The starting design was an 85-residue helical minibinder that rested its first and third helices against a strand-rich face of the bacterial UPF0311 protein SAMN05518683_1167. All structures and effects described here are unverified predictions from a structural model.

Target sequence: MSIETKHVFDLTIYVDSPIEVGPVSAGERRIINITGGTFEGKNMRGVILPGGADYQVIRRDGVTEVVAHYSLQTTDGTPIYIVNRGYRYGPEEIINKLKQGEPVPDNSYYFKTMPTFEVSDERYAFLNRNLFVGIGTREPDCVKLKVFQVL

Starting design: MNYAEFFKEAMRLARRIAEESDDLDEVIAELRERLRPVFEEYARDNLGGWSEEELEEEFQYQFDLFKVLLKMFHQQYLARKRARQ

This is the structural model for those sequences.
Amino acid sequence: MSIETKHVFDLTIYVDSPIEVGPVSAGERRIINITGGTFEGKNMRGVILPGGADYQVIRRDGVTEVVAHYSLQTTDGTPIYIVNRGYRYGPEEIINKLKQGEPVPDNSYYFKTMPTFEVSDERYAFLNRNLFVGIGTREPDCVKLKVFQVL
Amino acid sequence: MNYAEFFKEAMRLARRIAEESDDLDEVIAELRERLRPVFEEYARDNLGGWSEEELEEEFQYQFDLFKVLLKMFHQQYLARKRARQ
């Protein structure tokens, strides 16, 4: 038996240049403010609200832990809270290019996440009751995330 | 102008317009009017092969997205005005 998934929506997440806090006990701390963006799926679409951030740490083993907190709002006005946790890692040269905003080949690094959602509107209540996985792509000016529901 | 630059300019515009009137319908109408030239600059650079109908559909799509942000900024503006009373 395998895990089945279904695609639900894609996000394009605009970000500022990182705030480099530097070395701390957990690793290398970076904070990446989210300035806006869009999301679109078959039955829902809208915007990513400014004001969230990704609170990254690059661990001593080279793995980046991402922890992003932010909000979406659908075109019908429904706010959705998202917390996106995950891992990004790959060859050191590739990761350094990503940090500098340089393009890298597809599939040259791992970027997978486990987003969770909170929404009070029943139309979107499936977000409160399911597990989701995300596939991330870091581009020079944005992060793209494909979100899949675990069935 | 690429889409990321368009998004940034459109959001700045929505923030500014949201505080120009207490009337939501007025700021929505103003957004539609003032977003269009910004969208047209983006479209010239990125949507050169598109028909007039396709361009209008894309403009409406973009306007709907920034209308969401505008309404949020306008609510915040009105709340700040009430808090000063």
């Amino acid at each position: 038996m395998s895990i089945e998934t279904k695609h639900v929506f894609d996000l394009t997440i605009y970000v500022d240049s990182p705030i480099e806090v530097g070395p701390v006990s957990a690793g290398e701390r970076r904070i990446i403010n989210i300035t806006g963006g869009t999301f679109e799926g078959k039955n829902m679409r809208g915007v990513i609200l400014p004001g969230g951030a990704d609170y990254q740490v690059i661990r001593r083993d080279g793995v980046t832990e991402v922890v992003a907190h932010y909000s979406l709002q659908t075109t019908d006005g429904t706010p959705i809270y998202i917390v996106n946790r995950g891992y990004r890692y790959g060859p050191e040269e590739i990761i350094n290019k990503l940090k500098q905003g340089e393009p890298v080949p597809d599939n040259s690094y791992y970027f997978k996440t486990m987003p969770t959602f909170e929404v009070s509107d029943e139309r979107y209540a499936f977000l409160n009751r399911n597990l989701f996985v995300g596939i991330g792509t870091r581009e020079p000016d944005c992060v793209k995330l494909k979100v899949f529901q675990v069935l | 102008m690429n889409y990321a630059e368009f998004f940034k300019e459109a959001m700045r515009l929505a923030r500014r317009i949201a505080e120009e009137s207490d009337d939501l319908d007025e700021v929505i109408a103003e957004l539609r009017e003032r977003l269009r030239p910004v969208f047209e600059e983006y479209a010239r650079d990125n949507l050169g092969g598109w028909s007039e109908e396709e361009l209008e559909e894309e403009f409406q799509y973009q306007f709907d997205l920034f209308k969401v942000l505008l309404k949020m900024f306008h609510q915040q503006y009105l709340a700040r005005k009430r808090a000063r009373q």

Helix 1 lay over the target's Tyr14 and Gly36–Thr38, while helix 3 followed target residues Arg45 to Leu49. Each mutant was compared with the parent sequence, the best design up to that point.

## Mutant 1

Met11→Phe, Arg15→Gln, Tyr61→Asn and Asp64→Leu were combined. Met11 had grazed the target's Thr35 and Gly36, and Arg15 its Pro50; Tyr61 had hydrogen-bonded to target Glu40, and Asp64 had formed a salt bridge with target Arg45. The variant showed reduced predicted binding. Phe11 reached target Pro50 and Leu64 target Thr75, but these contacts and new ones from binder Lys8 apparently did not repay the loss of both polar links.

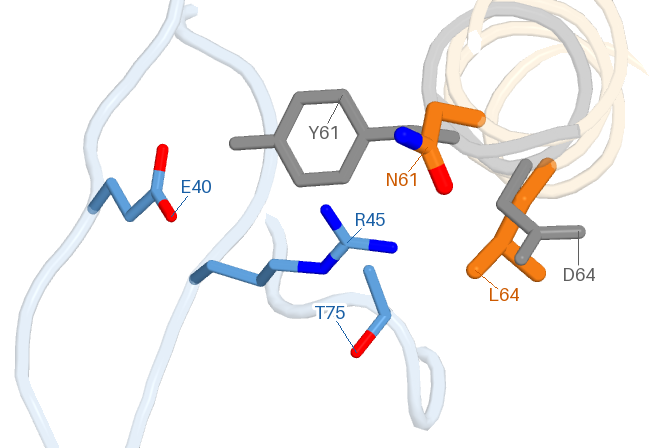
Tyr61→Asn and Asp64→Leu near target Glu40, Arg45 and Thr75, with old side chains gray, new ones orange and target residues blue. Dashes in these pictures mark polar contacts in a single prediction; the description keeps to bonds found in a majority of the models.

## Mutant 2

Met11→Asn altered only that lightly touching methionine. The modelled interaction was greatly weakened. Asn11 merely brushed target Pro50, while binder Phe7 lost the target's Tyr14 and Thr38, and binder Val68 lost its Val47. Position 11 may therefore support the packing of other side chains.

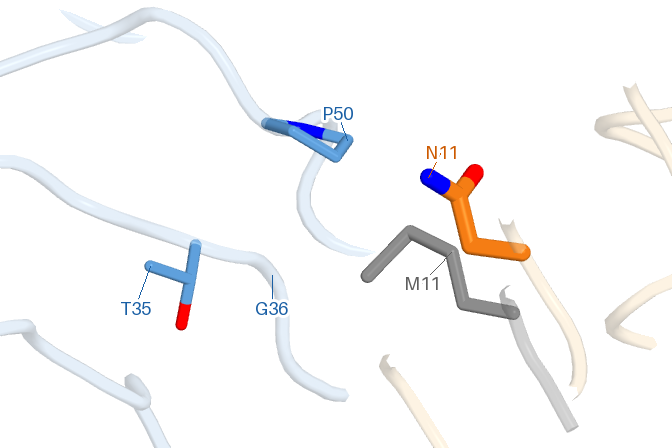
Met11→Asn near target Thr35, Gly36 and Pro50.

## Mutant 3

Arg15→Ser accompanied Val68→Asp, where valine had packed against the target's Val47, Gln73 and Thr75. The pair was predicted to leave the binder holding far less tightly. No reliable binding arrangement emerged, plausibly because a charge had been placed against a hydrophobic side chain.

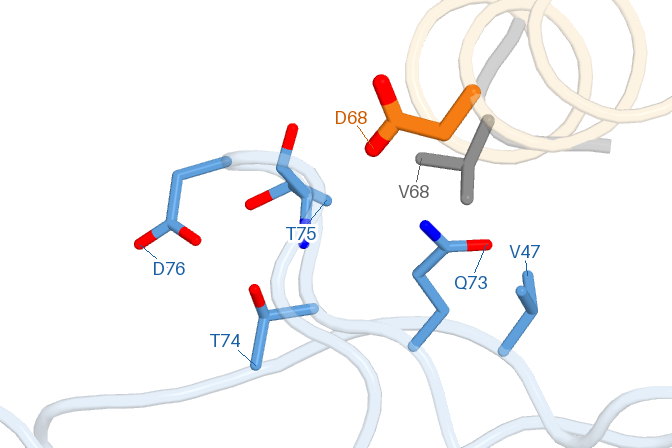
Val68→Asp, laid onto the parent's pose, near target Val47, Gln73 and Thr75.

## Mutant 4

Phe7→Lys replaced the ring covering target Tyr14 and Gly36–Thr38, and Leu69→Trp replaced a contact with target Val47. Grafting these onto the parent sequence greatly loosened its predicted grip. The binder's placement became uncertain. Glycines expose flat backbone that probably suits a ring better than a charged chain, although tryptophan's bulk may also have contributed.

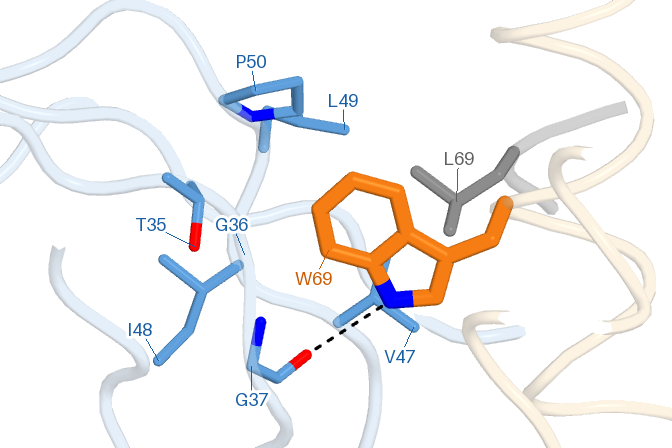
Leu69→Trp near target Gly37, Val47, Ile48 and Leu49.

## Mutant 5

Tyr3→Trp enlarged a ring that had leaned on target Tyr14. This variant showed sharply reduced binding in the model. It had no dependable pose, perhaps because the indole fitted poorly or lacked tyrosine's hydroxyl.

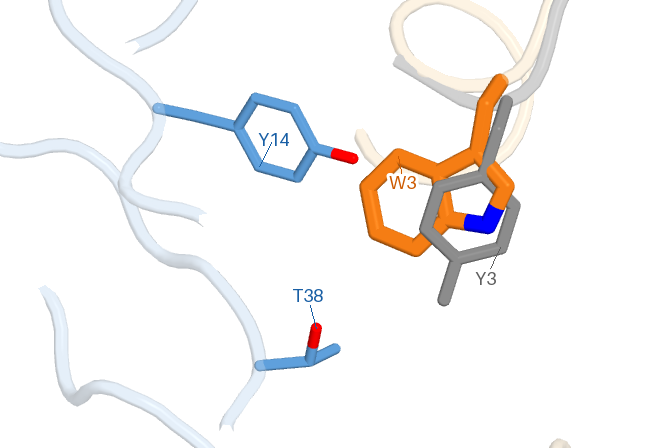
Tyr3→Trp, laid onto the parent's pose, near target Tyr14 and Thr38.

## Mutant 6

Met11→His, beside target Thr35 and Gly36, came with binder mutations Glu40→Arg, Ser51→Gly and Arg84→Gly, all at positions without steady target contact. The predicted interaction was much weakened. His11 packed against target Pro50, but binder Phe7 and Val68 lost the same contacts as with Asn11, again suggesting that a polar residue sat badly here.

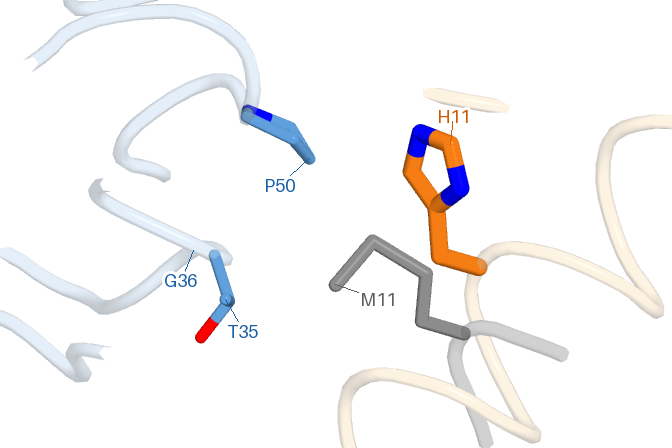
Met11→His near target Thr35, Gly36 and Pro50.

## Mutant 7

Tyr3→Phe and Phe7→Ile changed both rings on target Tyr14, while Arg15→Gln and Tyr61→Lys changed residues touching the target's Pro50 and Glu40, respectively. The binder was expected to bind much less tightly. No trustworthy arrangement was found, and the damage could not be assigned to any one mutation.

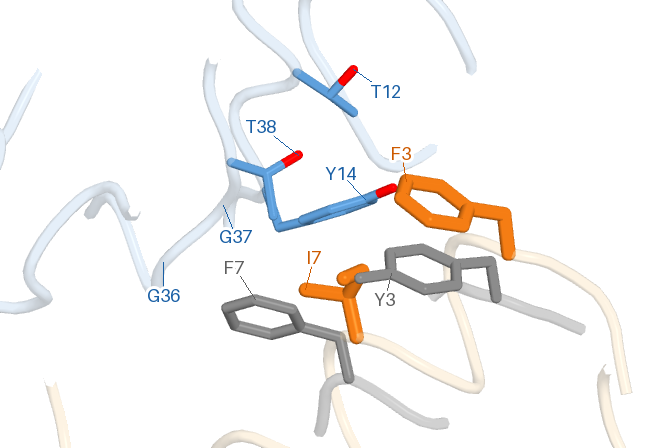
Phe7→Ile and Tyr3→Phe near target Tyr14 and Gly36–Thr38.

## Mutant 8

Ala4→Ser and Phe7→Leu, both on target Tyr14, were combined with Arg15→Lys near target Pro50 and Leu65→Val, where leucine had covered target Gly46 and Val47. Together they loosened the computed grip severely. The binder found no well-defined position, possibly because smaller side chains at 7 and 65 left both helices underpacked.

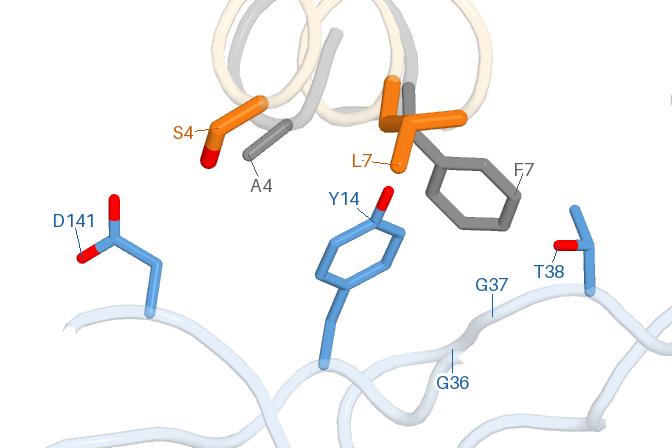
Phe7→Leu and Ala4→Ser, laid onto the parent's pose, near target Tyr14, Gly36–Thr38 and Asp141.

## Mutant 9

Ala4→Gln lengthened the small residue against target Tyr14. The variant showed reduced predicted binding. Gln4 kept that contact, packed against target Asp141 and hydrogen-bonded to its backbone, so the contacts did not explain the decline.

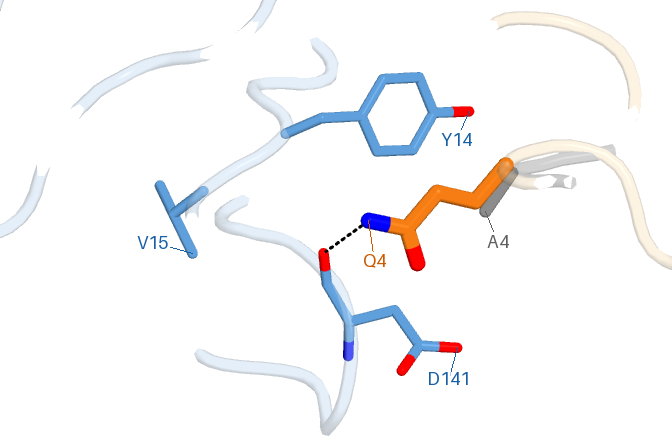
Ala4→Gln near target Tyr14 and Asp141.

## Mutant 10

Phe7→Gln, Tyr61→Ile, Val68→Gln and Met72→Lys replaced residues resting on the target's Gly36–Thr38, Glu40, Val47 and Leu49, respectively. The modelled interaction was drastically weakened. No credible pose remained, probably because so much nonpolar surface had become polar at once.

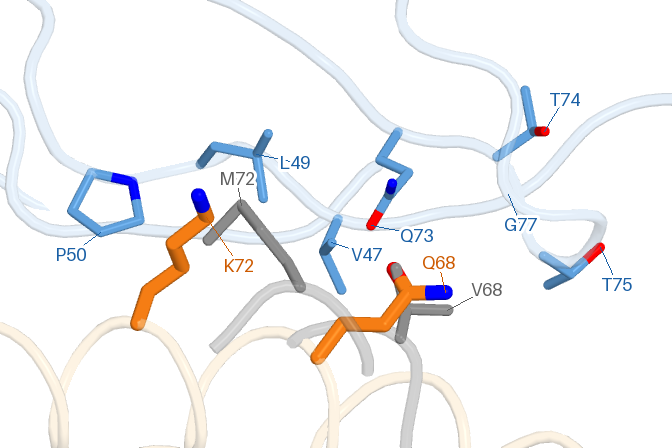
Val68→Gln and Met72→Lys near target Val47, Leu49 and Gln73.

## Mutant 11

Leu69→Tyr changed a residue that had packed against target Val47. It was predicted to make the binder hold more tightly, and the mutant became the parent sequence. Tyr69 kept that packing and hydrogen-bonded to the backbone of target Gly37 and Ile48. Its ring likely preserved the hydrophobic contact while carrying a hydroxyl to polar groups that leucine could not engage.

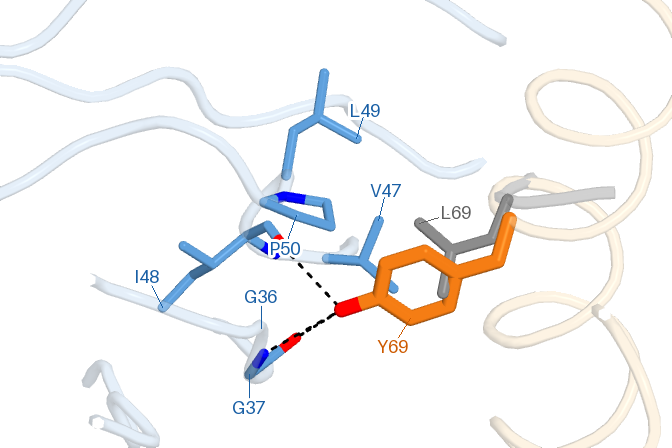
Leu69→Tyr near target Gly37, Val47 and Ile48.

## Mutant 12

Tyr3→Phe removed the hydroxyl from a residue that now only skimmed target Tyr14 and Thr38. This greatly loosened the predicted grip. Phe3 still brushed target Tyr14, and binder Tyr61 even gained contacts. The hydroxyl seemed to matter, though the contacts did not reveal why.

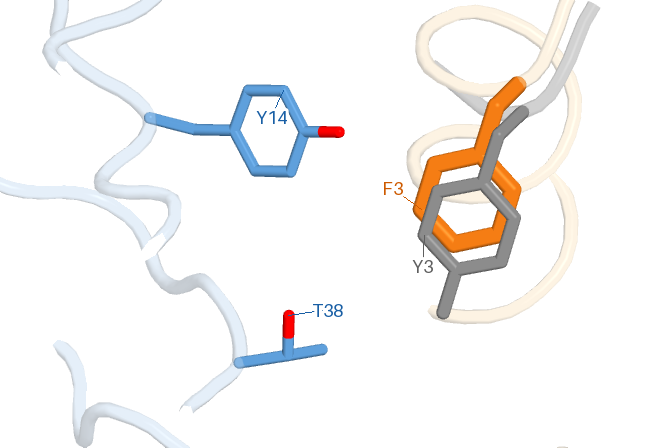
Tyr3→Phe near target Tyr14 and Thr38.

## Mutant 13

Met11→Leu and Met72→His replaced methionines that had grazed target Thr35 and packed against target Leu49, respectively. The variant showed improved predicted binding, and both mutations were carried forward. The new residues kept those partners, and binder Tyr61 regained packing on target Glu40 that had lapsed with Leu69→Tyr. Less flexible side chains may have steadied the interface, but neither was tested alone.

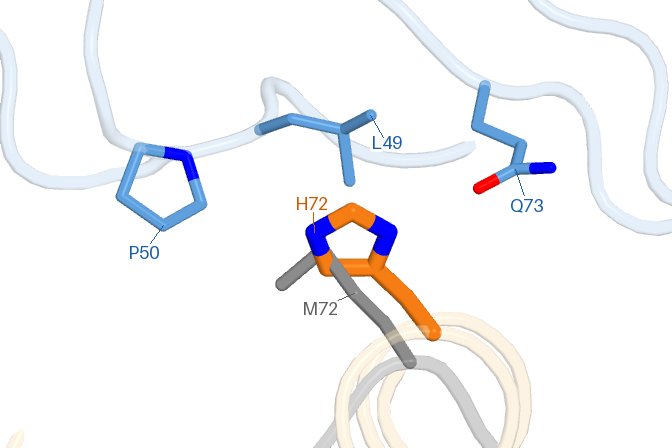
Met72→His near target Leu49, Pro50 and Gln73.

## Mutant 14

Ala4→Ser, against target Tyr14, was paired with Gln75→Pro, which had no steady target contact. The computed interaction was essentially preserved, and the parent was retained. Ser4 added a hydrogen bond to target Asp141, though proline, which disrupts helices, might have masked a benefit.

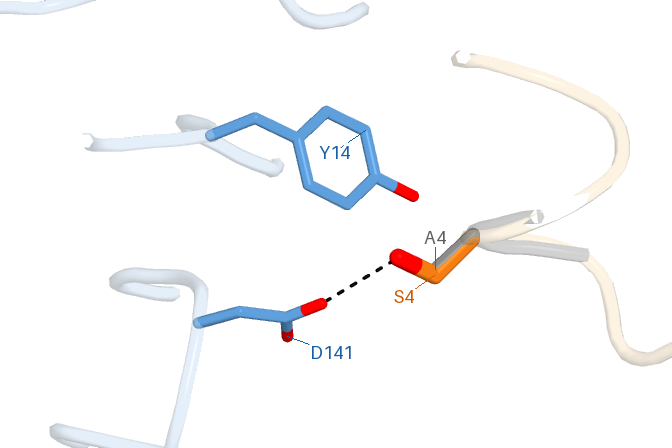
Ala4→Ser in mutant 14, near target Tyr14 and Asp141.

## Mutant 15

Ala4→Ser was next made alone, again beside target Tyr14. The binder was expected to bind about as tightly as before, so the parent stayed. Ser4 bonded to target Asp141 but no longer packed on target Tyr14. The hydrogen bond apparently offered little net gain, even without the proline.

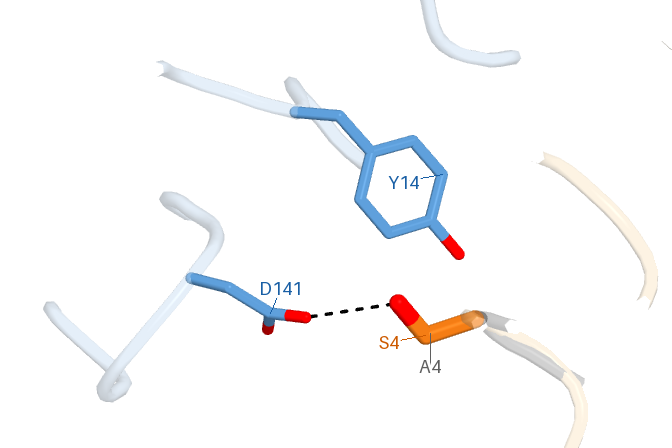
Ala4→Ser alone, near target Tyr14 and Asp141.

## Mutant 16

The same Ala4→Ser mutation was joined by Glu33→Arg, Ser51→Gly and Leu70→Val, at positions lacking steady target contact. Grafting them onto the parent sequence improved its predicted grip, and all four were kept. Ser4 engaged both target Tyr14 and Asp141, binder Lys8 formed a salt bridge with that aspartate, and binder Phe73 packed against target Pro50. Since serine alone had been neutral, the other mutations probably helped indirectly, perhaps by adjusting the helices.

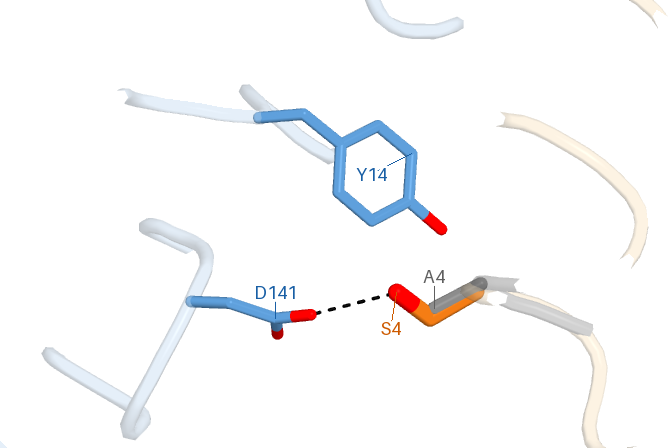
Ala4→Ser in mutant 16, near target Tyr14 and Asp141.

## Mutant 17

Ser4→Ile replaced the hydrogen-bond partner of target Asp141, and Val68→Gln the residue on target Val47, Gln73 and Thr75. The variant showed far weaker predicted binding. Ile4 packed without that bond, Gln68 lost target Gln73, and binder Phe7 lost target Gly37 and Thr38. Binder Lys8 also switched from target Asp141 to Asp16, suggesting that the larger side chains had shifted the binder.

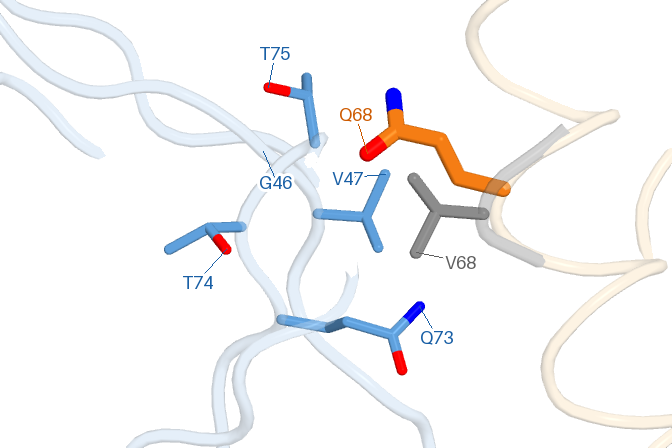
Val68→Gln near target Val47, Gln73 and Thr75.

## Mutant 18

Leu11→Tyr changed a residue grazing target Thr35, and Leu65→Ile one covering target Gly46 and Val47. The modelled interaction was weakened. Tyr11 hydrogen-bonded to the backbone of target Thr35, but Ile65 lost target Val47, and binder Tyr69 and Phe73 lost the target's Leu49 and Pro50, respectively. The lost packing probably outweighed the new bond.

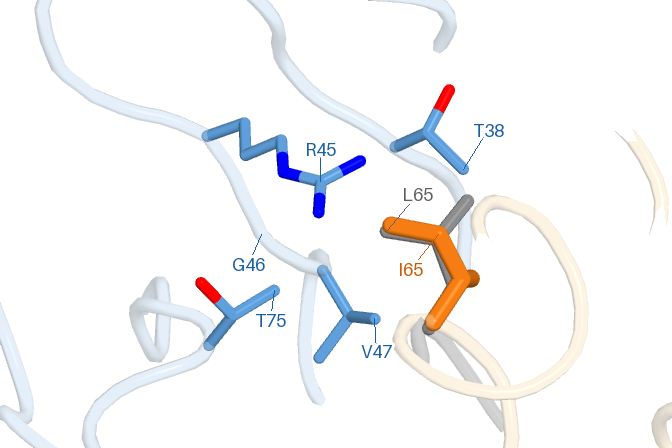
Leu65→Ile near target Gly46 and Val47.

## The final design and the target's preferences

Mutant 16 was the best overall, with a confidently modelled interface and much stronger predicted binding than the starting design. It carried Ala4→Ser, Met11→Leu, Glu33→Arg, Ser51→Gly, Leu69→Tyr, Leu70→Val and Met72→His.

Final design: MNYSEFFKEALRLARRIAEESDDLDEVIAELRRRLRPVFEEYARDNLGGWGEEELEEEFQYQFDLFKVYVKHFHQQYLARKRARQ

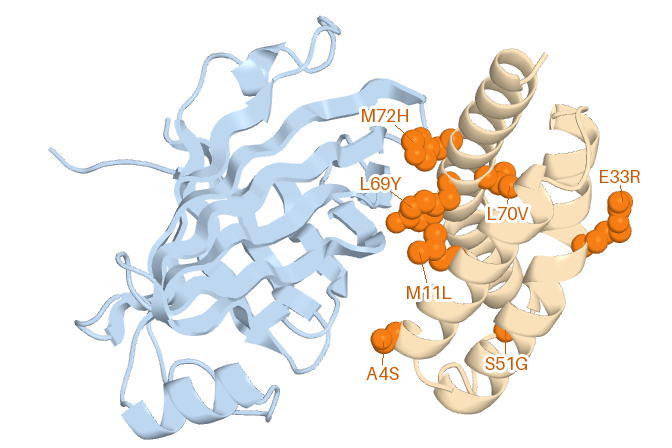
The final complex, with the target pale blue, the binder pale orange and side chains that differ from the start as orange spheres.

On helix 1, the predictions favored Phe7 over the target's Tyr14 and Gly36–Thr38, a small residue at position 4, and Lys8 paired with target Asp141. Tyr3 and an aliphatic residue at position 11 were preferred despite their light contacts.

On helix 3, they favored Leu65 and Val68 against target Val47, His72 and Phe73 against target Leu49 and Pro50, and Tyr61 and Asp64 as polar partners for target Glu40 and Arg45. The only gain traced to a single mutation came from Tyr69, which combined hydrophobic packing with hydrogen bonds to the target's backbone.

The predictions argued against replacing Tyr3 or Phe7, enlarging residue 4 beyond serine, and placing polar or aromatic residues at 11 or polar ones at 68, although several of these mutations were tested only in combination. An added hydrogen bond was not enough by itself, and was favored only where the surrounding packing largely survived.